Tuning a minibinder against a Streptomyces DUF4241 protein

The target, a DUF4241 domain-containing protein from an unclassified Streptomyces (possibly one domain of it): MPGARLGVRADDPATFVEVVEVEKVTTIRVPSGRLIVDSPWSEDRGREIVARVPPGTYRVEAAWTEAPYEHGGEYFDGRECAATRLCVSDDPVIVWEAGVGVNDDIGDADVAAAGFHSDSEAMGAIADAEAWEALTAPFHRFRQATASWGTTPAPDRDTEDLSGGWFEKSSNEGCKADLIAFDVAEGWAPVWIGRTRTGAVASILVPGQMATSALA

The starting binder, 67 residues long: MYYKLYFLEKEVKIATLVAIIDEDGKMYPINEIYTAEELEDYIKSKKLKVKIVEFGDLLIILAKVDD

This is the structural model for those sequences.
């Protein structure tokens, strides 16, 4: 059993949430080693982070928690994705730093908040920066279609649903790259970089909705 | 009230306070480093309600602070 059960109860005043599962959701190809972490719905070019990784294919992992409840007589497991992580290496992380963007103004207090606008869609995505436009095209086509028709059923996004629809993968074989999309907090989402003792990037982590729902 | 978000690396026993989150959900990055023992003592002494998510060797700890 990976980690010990610490306790999860909706009615416990000193609640400890245990990991229910760490899931390998997929892998993504990052052929340039440059990364964008941003909403896949963004109409801008995407927020490229300063941190770089070696060109390669990397695991995407999700940490799941559950907080069961009933509503209207129906049981819900209260399953949430607490965080999404791009696993660059298995070397121990010794420091976490803000995922500063290449275009951030370093002297601005907003750089300390280093993250991206998730807006009302409450989604983030990680992908190779050079392939970002091609990889987000399915999201933009979907938005254009739904905005234009208003009342028609939405077309398929041509993405791969993973983990029961909690994750979406967009792939482009021309670029040999992939994008993974996932839930985050509405409005703004932070990006964190885990570095090893040598300063190498081992982990890129985006906290999920957990920060707003678990303790509200 | 507000929340403190910590990343605790179990192997090296270092905890980093990475953000403060206000009651509207807005995050303000911090970057204060503590030992794991200091964090445990803080949580215990203040009897803070916490949510802990184990992500490999990382513990993601969200603590509710009532002020």
């Amino acid at each position: 059993m990976p980690g010990a059960r610490l306790g999860v109860r909706a009615d416990d005043p000193a609640t400890f949430v245990e990991v229910v599962e760490v899931e390998k959701v997929t892998t993504i190809r990052v052929p340039s080693g440059r990364l964008i972490v941003d909403s896949p719905w963004s109409e801008d070019r995407g927020r490229e982070i300063v941190a770089r990784v070696p060109p390669g294919t990397y695991r995407v992992e999700a940490a799941w928690t559950e907080a069961p409840y009933e509503h209207g007589g129906e049981y819900f497991d209260g399953r949430e994705c607490a965080a999404t992580r791009l696993c660059v290496s298995d070397d121990p992380v010794i420091v976490w730093e803000a995922g500063v963007g290449v275009n951030d103004d370093i002297g601005d207090a907003d750089v300390a908040a280093a993250g991206f606008h998730s807006d009302s869609e409450a989604m983030g995505a990680i992908a190779d920066a050079e392939a970002w436009e091609a990889l987000t095209a399915p999201f933009h086509r979907f938005r254009q279609a739904t905005a234009s028709w208003g009342t028609t059923p939405a077309p398929d996004r041509d993405t791969e649903d993973l983990s029961g629809g909690w994750f979406e993968k967009s792939s482009n074989e021309g670029c040999k790259a992939d994008l993974i999309a996932f839930d985050v907090a509405e409005g703004w989402a932070p990006v964190w970089i885990g570095r090893t003792r040598t300063g190498a990037v081992a982990s890129i982590l985006v906290p999920g909705q957990m920060a707003t729902s678990a303790l509200a | 009230m507000y929340y403190k978000l910590y990343f605790l690396e179990k192997e090296v026993k270092i905890a980093t306070l990475v953000a403060i989150i206000d009651e509207d959900g807005k995050m303000y990055p911090i970057n204060e480093i503590y030992t794991a023992e200091e964090l445990e003592d803080y949580i215990k002494s203040k009897k803070l309600k916490v949510k802990i998510v184990e992500f490999g060797d990382l513990l993601i700890i969200l603590a509710k602070v009532d002020d």

The site is a largely hydrophobic strand surface, including the target's W96, W192 and L205, together with M210 and L215 near its C-terminus. The binder meets it mostly with strands of its own, one of which also hydrogen-bonds to the target's backbone at T15. Every structure and outcome here comes from computation, and none has been checked in the laboratory. Each candidate is a mutation of the template, the best binder so far, and is compared with it.

1. What does K51Y do, given that binder K51 rests against the target's V17, M210 and L215 and forms a salt bridge with its E80? Prediction: The candidate is far inferior by the score, and no reliable binding arrangement emerges. Tyrosine cannot keep the salt bridge, and its rigid ring probably fits poorly where a flexible chain lay.

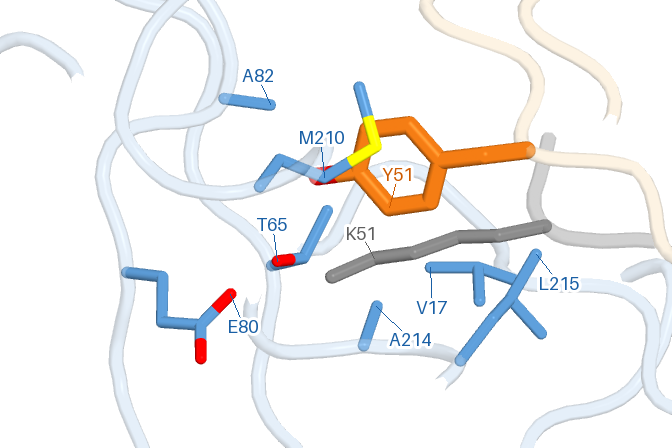
K51Y overlaid on the template's pose near target V17, E80, M210 and L215, with the old side chain gray, the new one orange and target residues blue. The close-ups each come from a single predicted structure, whose polar contacts are dashed; the text counts only contacts that most of the models share.

2. Binder Y3 lies against target L215, so how does Y3L fare? Prediction: By the score it is far inferior, and the binder cannot be placed with confidence. Leucine is hydrophobic too, but it may lack the reach and flat face needed to hold the target's tail.

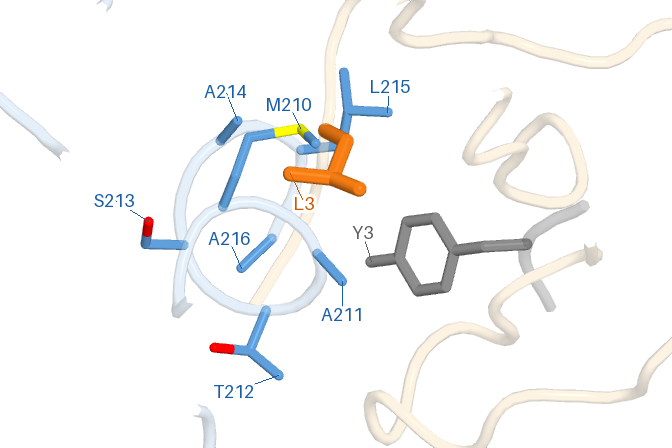
Y3L overlaid on the template's pose, beside target M210 through A216.

3. What follows from E9Q, where the binder's glutamate only grazes target W96? Prediction: The score is about level, and the template stays. Q9 touches target V93 and hydrogen-bonds to its backbone and to W96. The binder shifts, gaining contacts with target I94, W192 and A214, while its K49 and L62 lose their hold on the tail. Gains and losses may cancel.

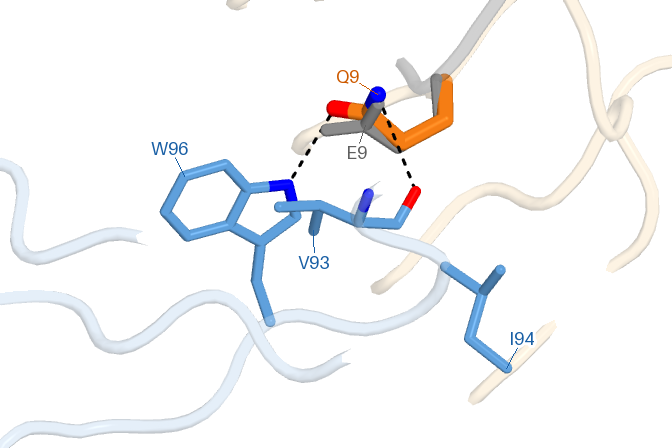
E9Q with target V93, I94 and W96.

4. Binder L62 leans on target M210 and L215; what happens with L62E? Prediction: The two are comparable by the score, so the template is unchanged. E62 only brushes those residues, while contacts appear elsewhere with target V95, W96 and W192. This suggests that the leucine's packing is dispensable.

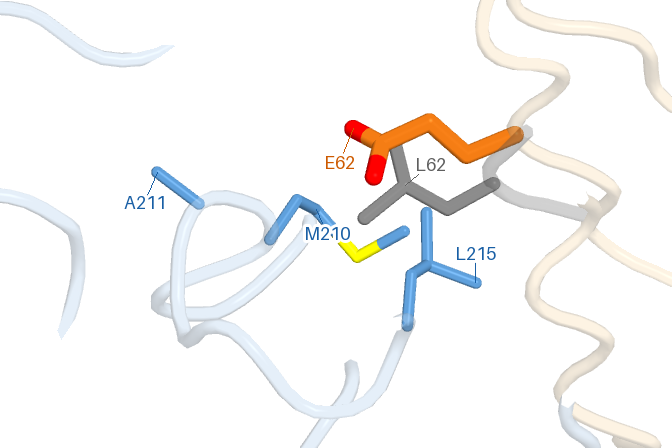
L62E with target M210, A211 and L215.

5. What about I30V, in a binder loop that makes no lasting contact with the target? Prediction: It is superior by the score and becomes the template. V30 also stays clear of the target, and binder K51 loses its contact with target M210. The contacts do not explain the gain; the smaller side chain may act within the binder's own fold.

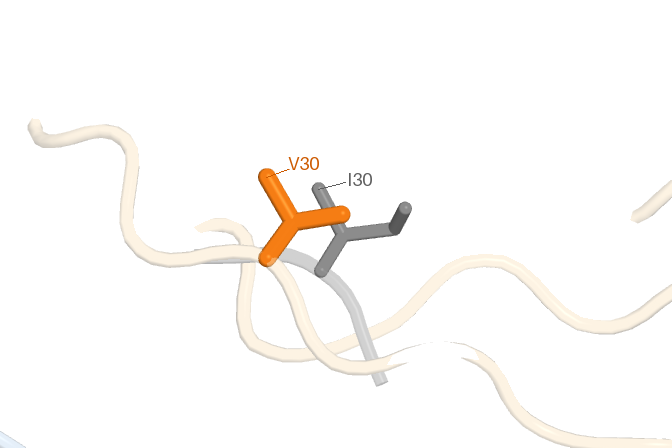
I30V, with no target residue close enough to be drawn.

6. In this template, binder K49 touches target L215 and hydrogen-bonds to the backbone of A216. How does K49P compare? Prediction: It proves far inferior by the score. P49 only skims target P13 and L215, and new contacts elsewhere with W96 and A214 do not make up for it. Proline cannot donate a hydrogen bond, and it may also distort the loop leading into the binder's pairing strand.

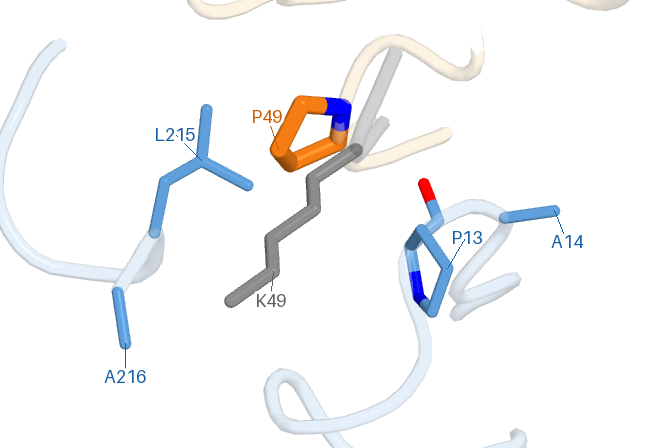
K49P with target P13, A14, L215 and A216.

7. Binder V50, on that strand, lightly touches target T15, F16 and L215. What is the effect of V50I? Prediction: The score marks it as inferior. I50 keeps those faint contacts and adds an equally faint one with target A14. The extra carbon seems to find no pocket to fill.

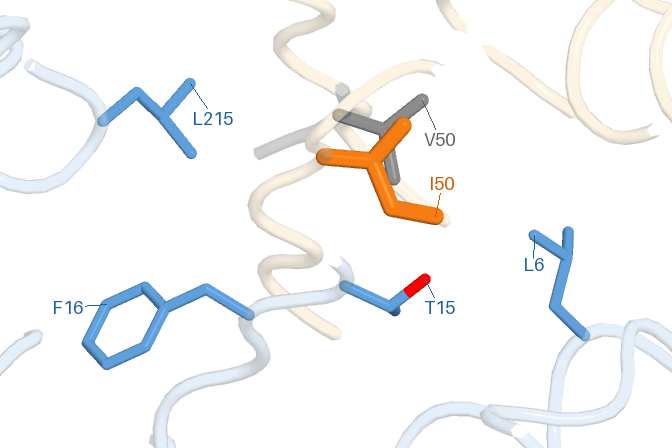
V50I with target L6, T15, F16 and L215.

8. And V50F, which puts an aromatic ring in place of the same lightly touching valine? Prediction: This too is inferior by the score. F50 still only grazes target T15, F16 and L215, and binder P29 loses contact with target A112. Neither larger residue packs more firmly, so added bulk here probably just disturbs the fit.

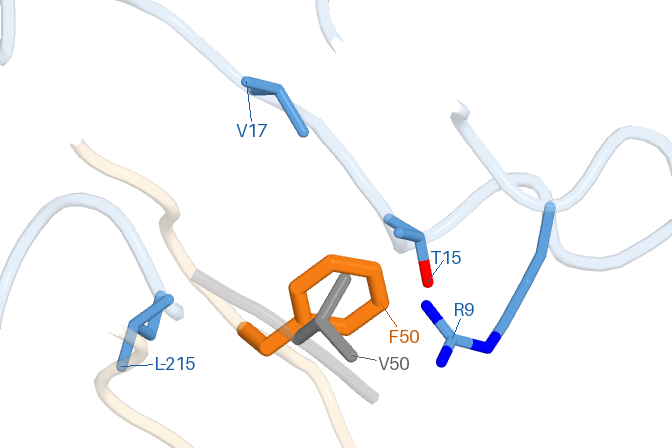
V50F with target R9, T15, V17 and L215.

9. What does I60K do where the binder's isoleucine sits against target M210? Prediction: Far inferior by the score, the candidate has no dependable docked position. The likely cause is a charge placed in a hydrophobic spot, where it would have to give up its surrounding water.

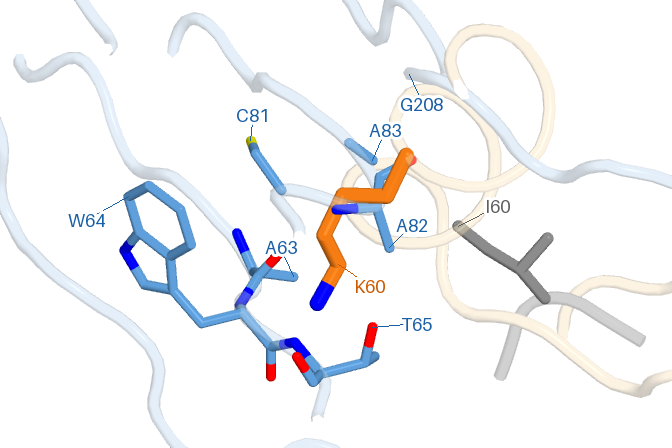
I60K overlaid on the template's pose, near target A63, T65, A82 and A83.

10. E40, on the binder's helix, lies against target G7. How does E40Y perform? Prediction: The candidate is far inferior by the score. Y40 makes no persistent contact with the target, although binder K51 newly reaches target T65. The ring may be a poor match for this loop at the rim of the site.

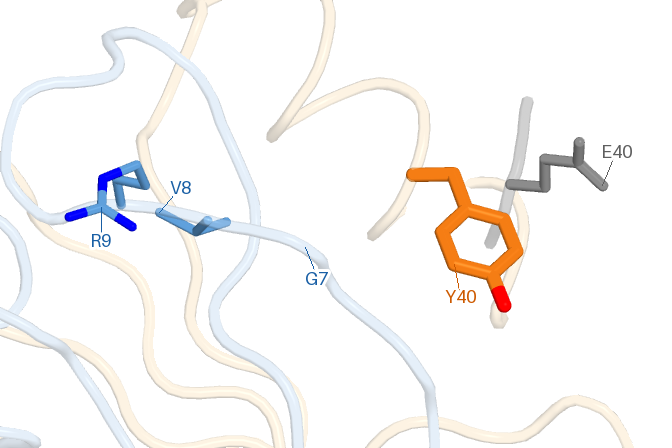
E40Y with target G7, V8 and R9.

11. What if that glutamate beside target G7 is shortened instead, with E40A? Prediction: Again the result is far inferior by the score. A40 touches target L6, and binder P29 loses target A112. Since both a large and a small replacement fare badly, the glutamate's charge may matter, perhaps through the target's nearby R5 and R9, though no salt bridge is seen.

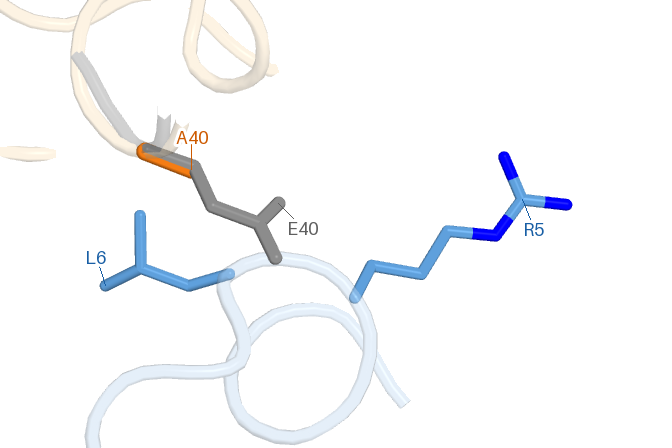
E40A with target R5 and L6, the template overlaid on the candidate's pose.

12. Binder A19 nestles against target W192, so what comes of A19R? Prediction: By the score it is far inferior, and the model finds no convincing complex. A long, charged side chain probably cannot fit where a methyl group meets the tryptophan.

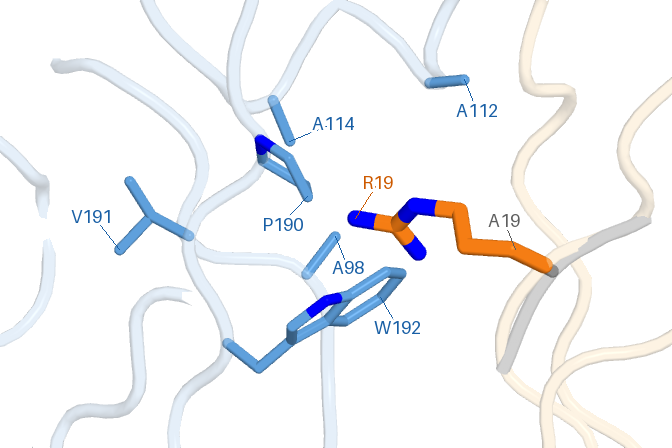
A19R overlaid on the template's pose, near target A112, P190 and W192.

13. How does F7Y fare, when binder F7 sits among target W96, W192 and L205? Prediction: It is inferior by the score. Y7 hydrogen-bonds to target W192 and touches it and P207, but no longer packs against W96 or L205. The hydroxyl appears to draw the ring out of its hydrophobic seat, at a cost the new bond does not repay.

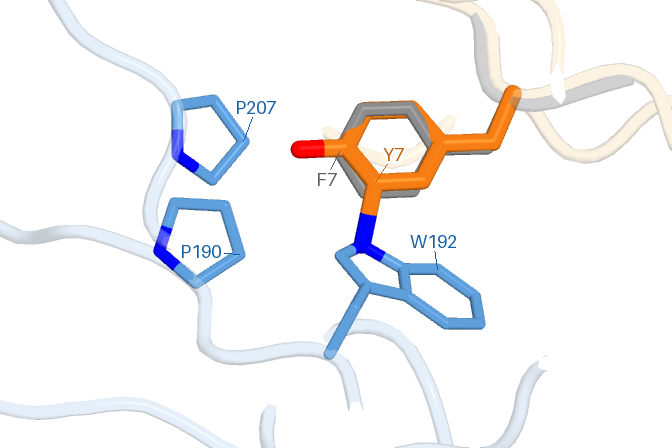
F7Y with target P190, W192 and P207, the template overlaid on the candidate's pose.

14. What does A19V do to the binder alanine that faces target W192? Prediction: The score rates it far inferior. V19 still touches W192, but the binder moves: its Y3 loses target T212, its F7 loses L205, and its K49 loses the hydrogen bond to A216. Taken with A19R, this points to a lack of room, even for an uncharged residue.

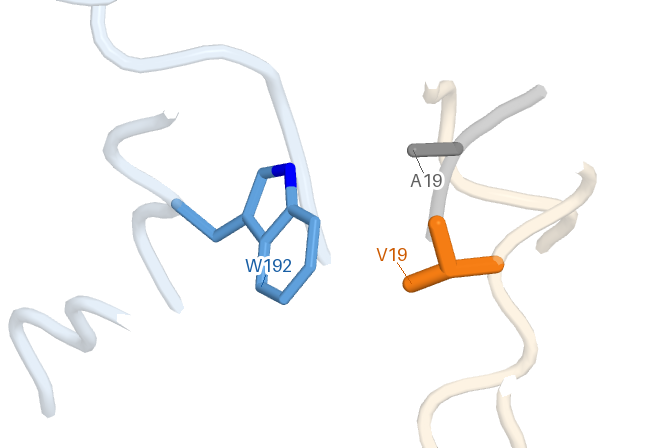
A19V with target W192, the template overlaid on the candidate's pose.

15. Binder E54 makes only glancing contact with target R5, V19 and V22. What is the result of reversing its charge with E54K? Prediction: The candidate is inferior by the score. K54 just brushes target V20, and the binder's P29, V53 and I60 lose target A112, T65 and M210, respectively. Repulsion from target R5 is a plausible cause.

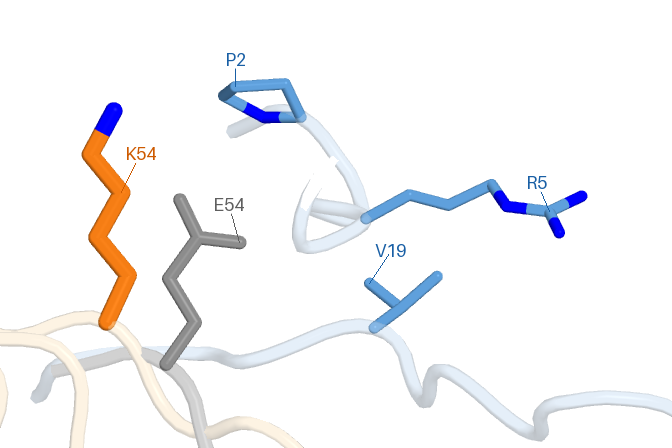
E54K with target P2, R5 and V19.

16. What happens with L58H, where the binder's leucine rests on target W96? Prediction: It comes out far inferior by the score. H58 still touches W96, while binder I60 loses target M210 and binder P29 gains A113. Keeping a contact is evidently not enough, and the polar ring probably suits this greasy patch less well than leucine.

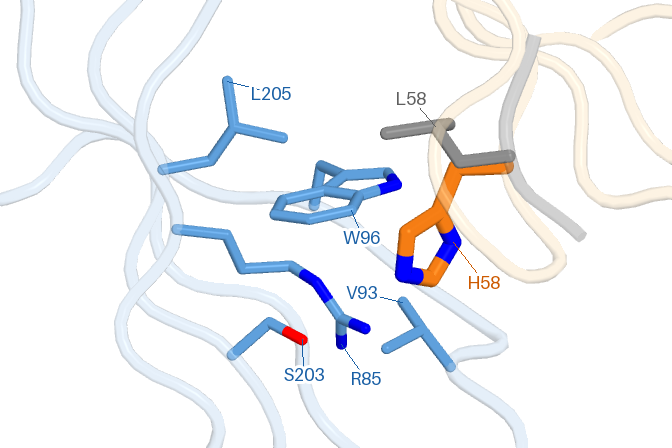
L58H with target R85, V93, W96 and L205.

17. In the current template, binder E9 touches target V93 and hydrogen-bonds to W96. How does E9D compare? Prediction: Superior by the score, it becomes the template, with I30V retained. D9 lies against target P92 and hydrogen-bonds to the backbone of V93. Binder T16 gains a hydrogen bond to the backbone of target W96, and binder P29 and I33 reach A113 and V95, although K49 loses its bond to A216. Glutamine also bonded to V93 in the starting binder, with no gain, so the shorter side chain may be what helps, by letting the neighboring strand settle closer.

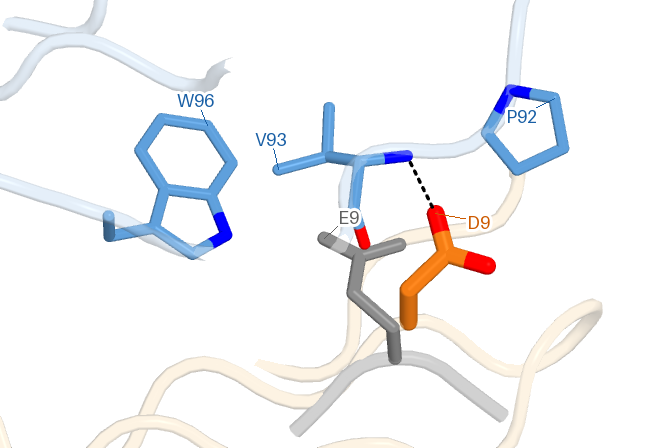
E9D with target P92, V93 and W96.

18. With D9 in place, binder E54 rests against target V19. What does E54K do in this setting? Prediction: Once more it is inferior by the score. K54 only grazes target V17 and V19, and the binder shifts. Its F7 trades target W96 for P207, and its D9 bonds to the backbone of W96 instead of V93. The same outcome in both templates fits the idea that positive charge is unwelcome near target R5.

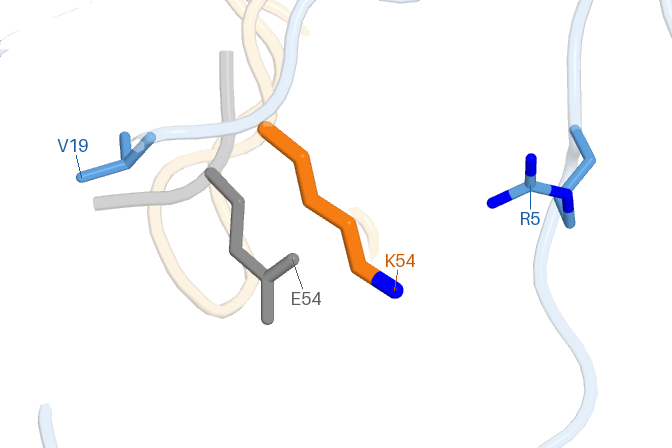
E54K in the D9 template, with target R5 and V19.

The best design overall is E9D/I30V, which is far superior to the start by the score and has a confidently predicted interface: MYYKLYFLDKEVKIATLVAIIDEDGKMYPVNEIYTAEELEDYIKSKKLKVKIVEFGDLLIILAKVDD

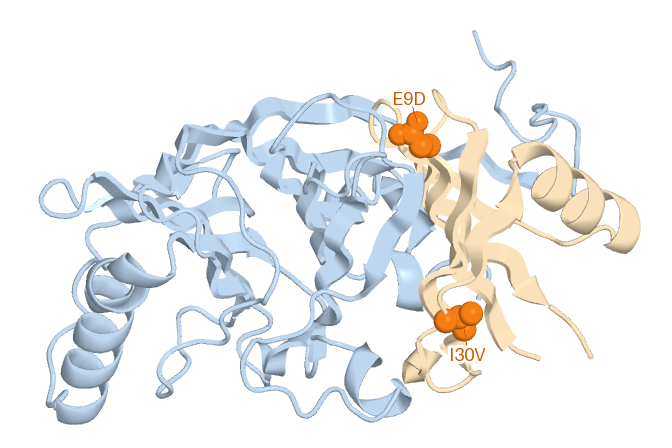
The final complex, with the target pale blue, the binder pale orange and the side chains of E9D/I30V as orange spheres.

What does this target want from a binder? The predictions favor a close-fitting hydrophobic center. On the binder, that means phenylalanine at 7 among target W96, W192 and L205, leucine at 58 on W96, isoleucine at 60 on M210, and a residue as small as alanine at 19 against W192. Binder F55 also packs broadly, from target A63 to R85 and L205, and V50 and I52 pair by their backbones with the target between A14 and E18. Of those three, only V50 is varied here, and valine does best.

Around the center, the predictions favor tyrosine at binder position 3 for target L215, and lysine at 51, whose salt bridge is to target E18 in the final model. They also favor glutamate at 40 and 54, a short aspartate at 9 for the backbone of target V93, and valine at 30, away from the interface. Binder position 62 tolerates glutamate. The changes they disfavor are polar or charged groups at 7, 58 and 60, extra bulk at 19 or 50, proline at 49 and lysine at 54.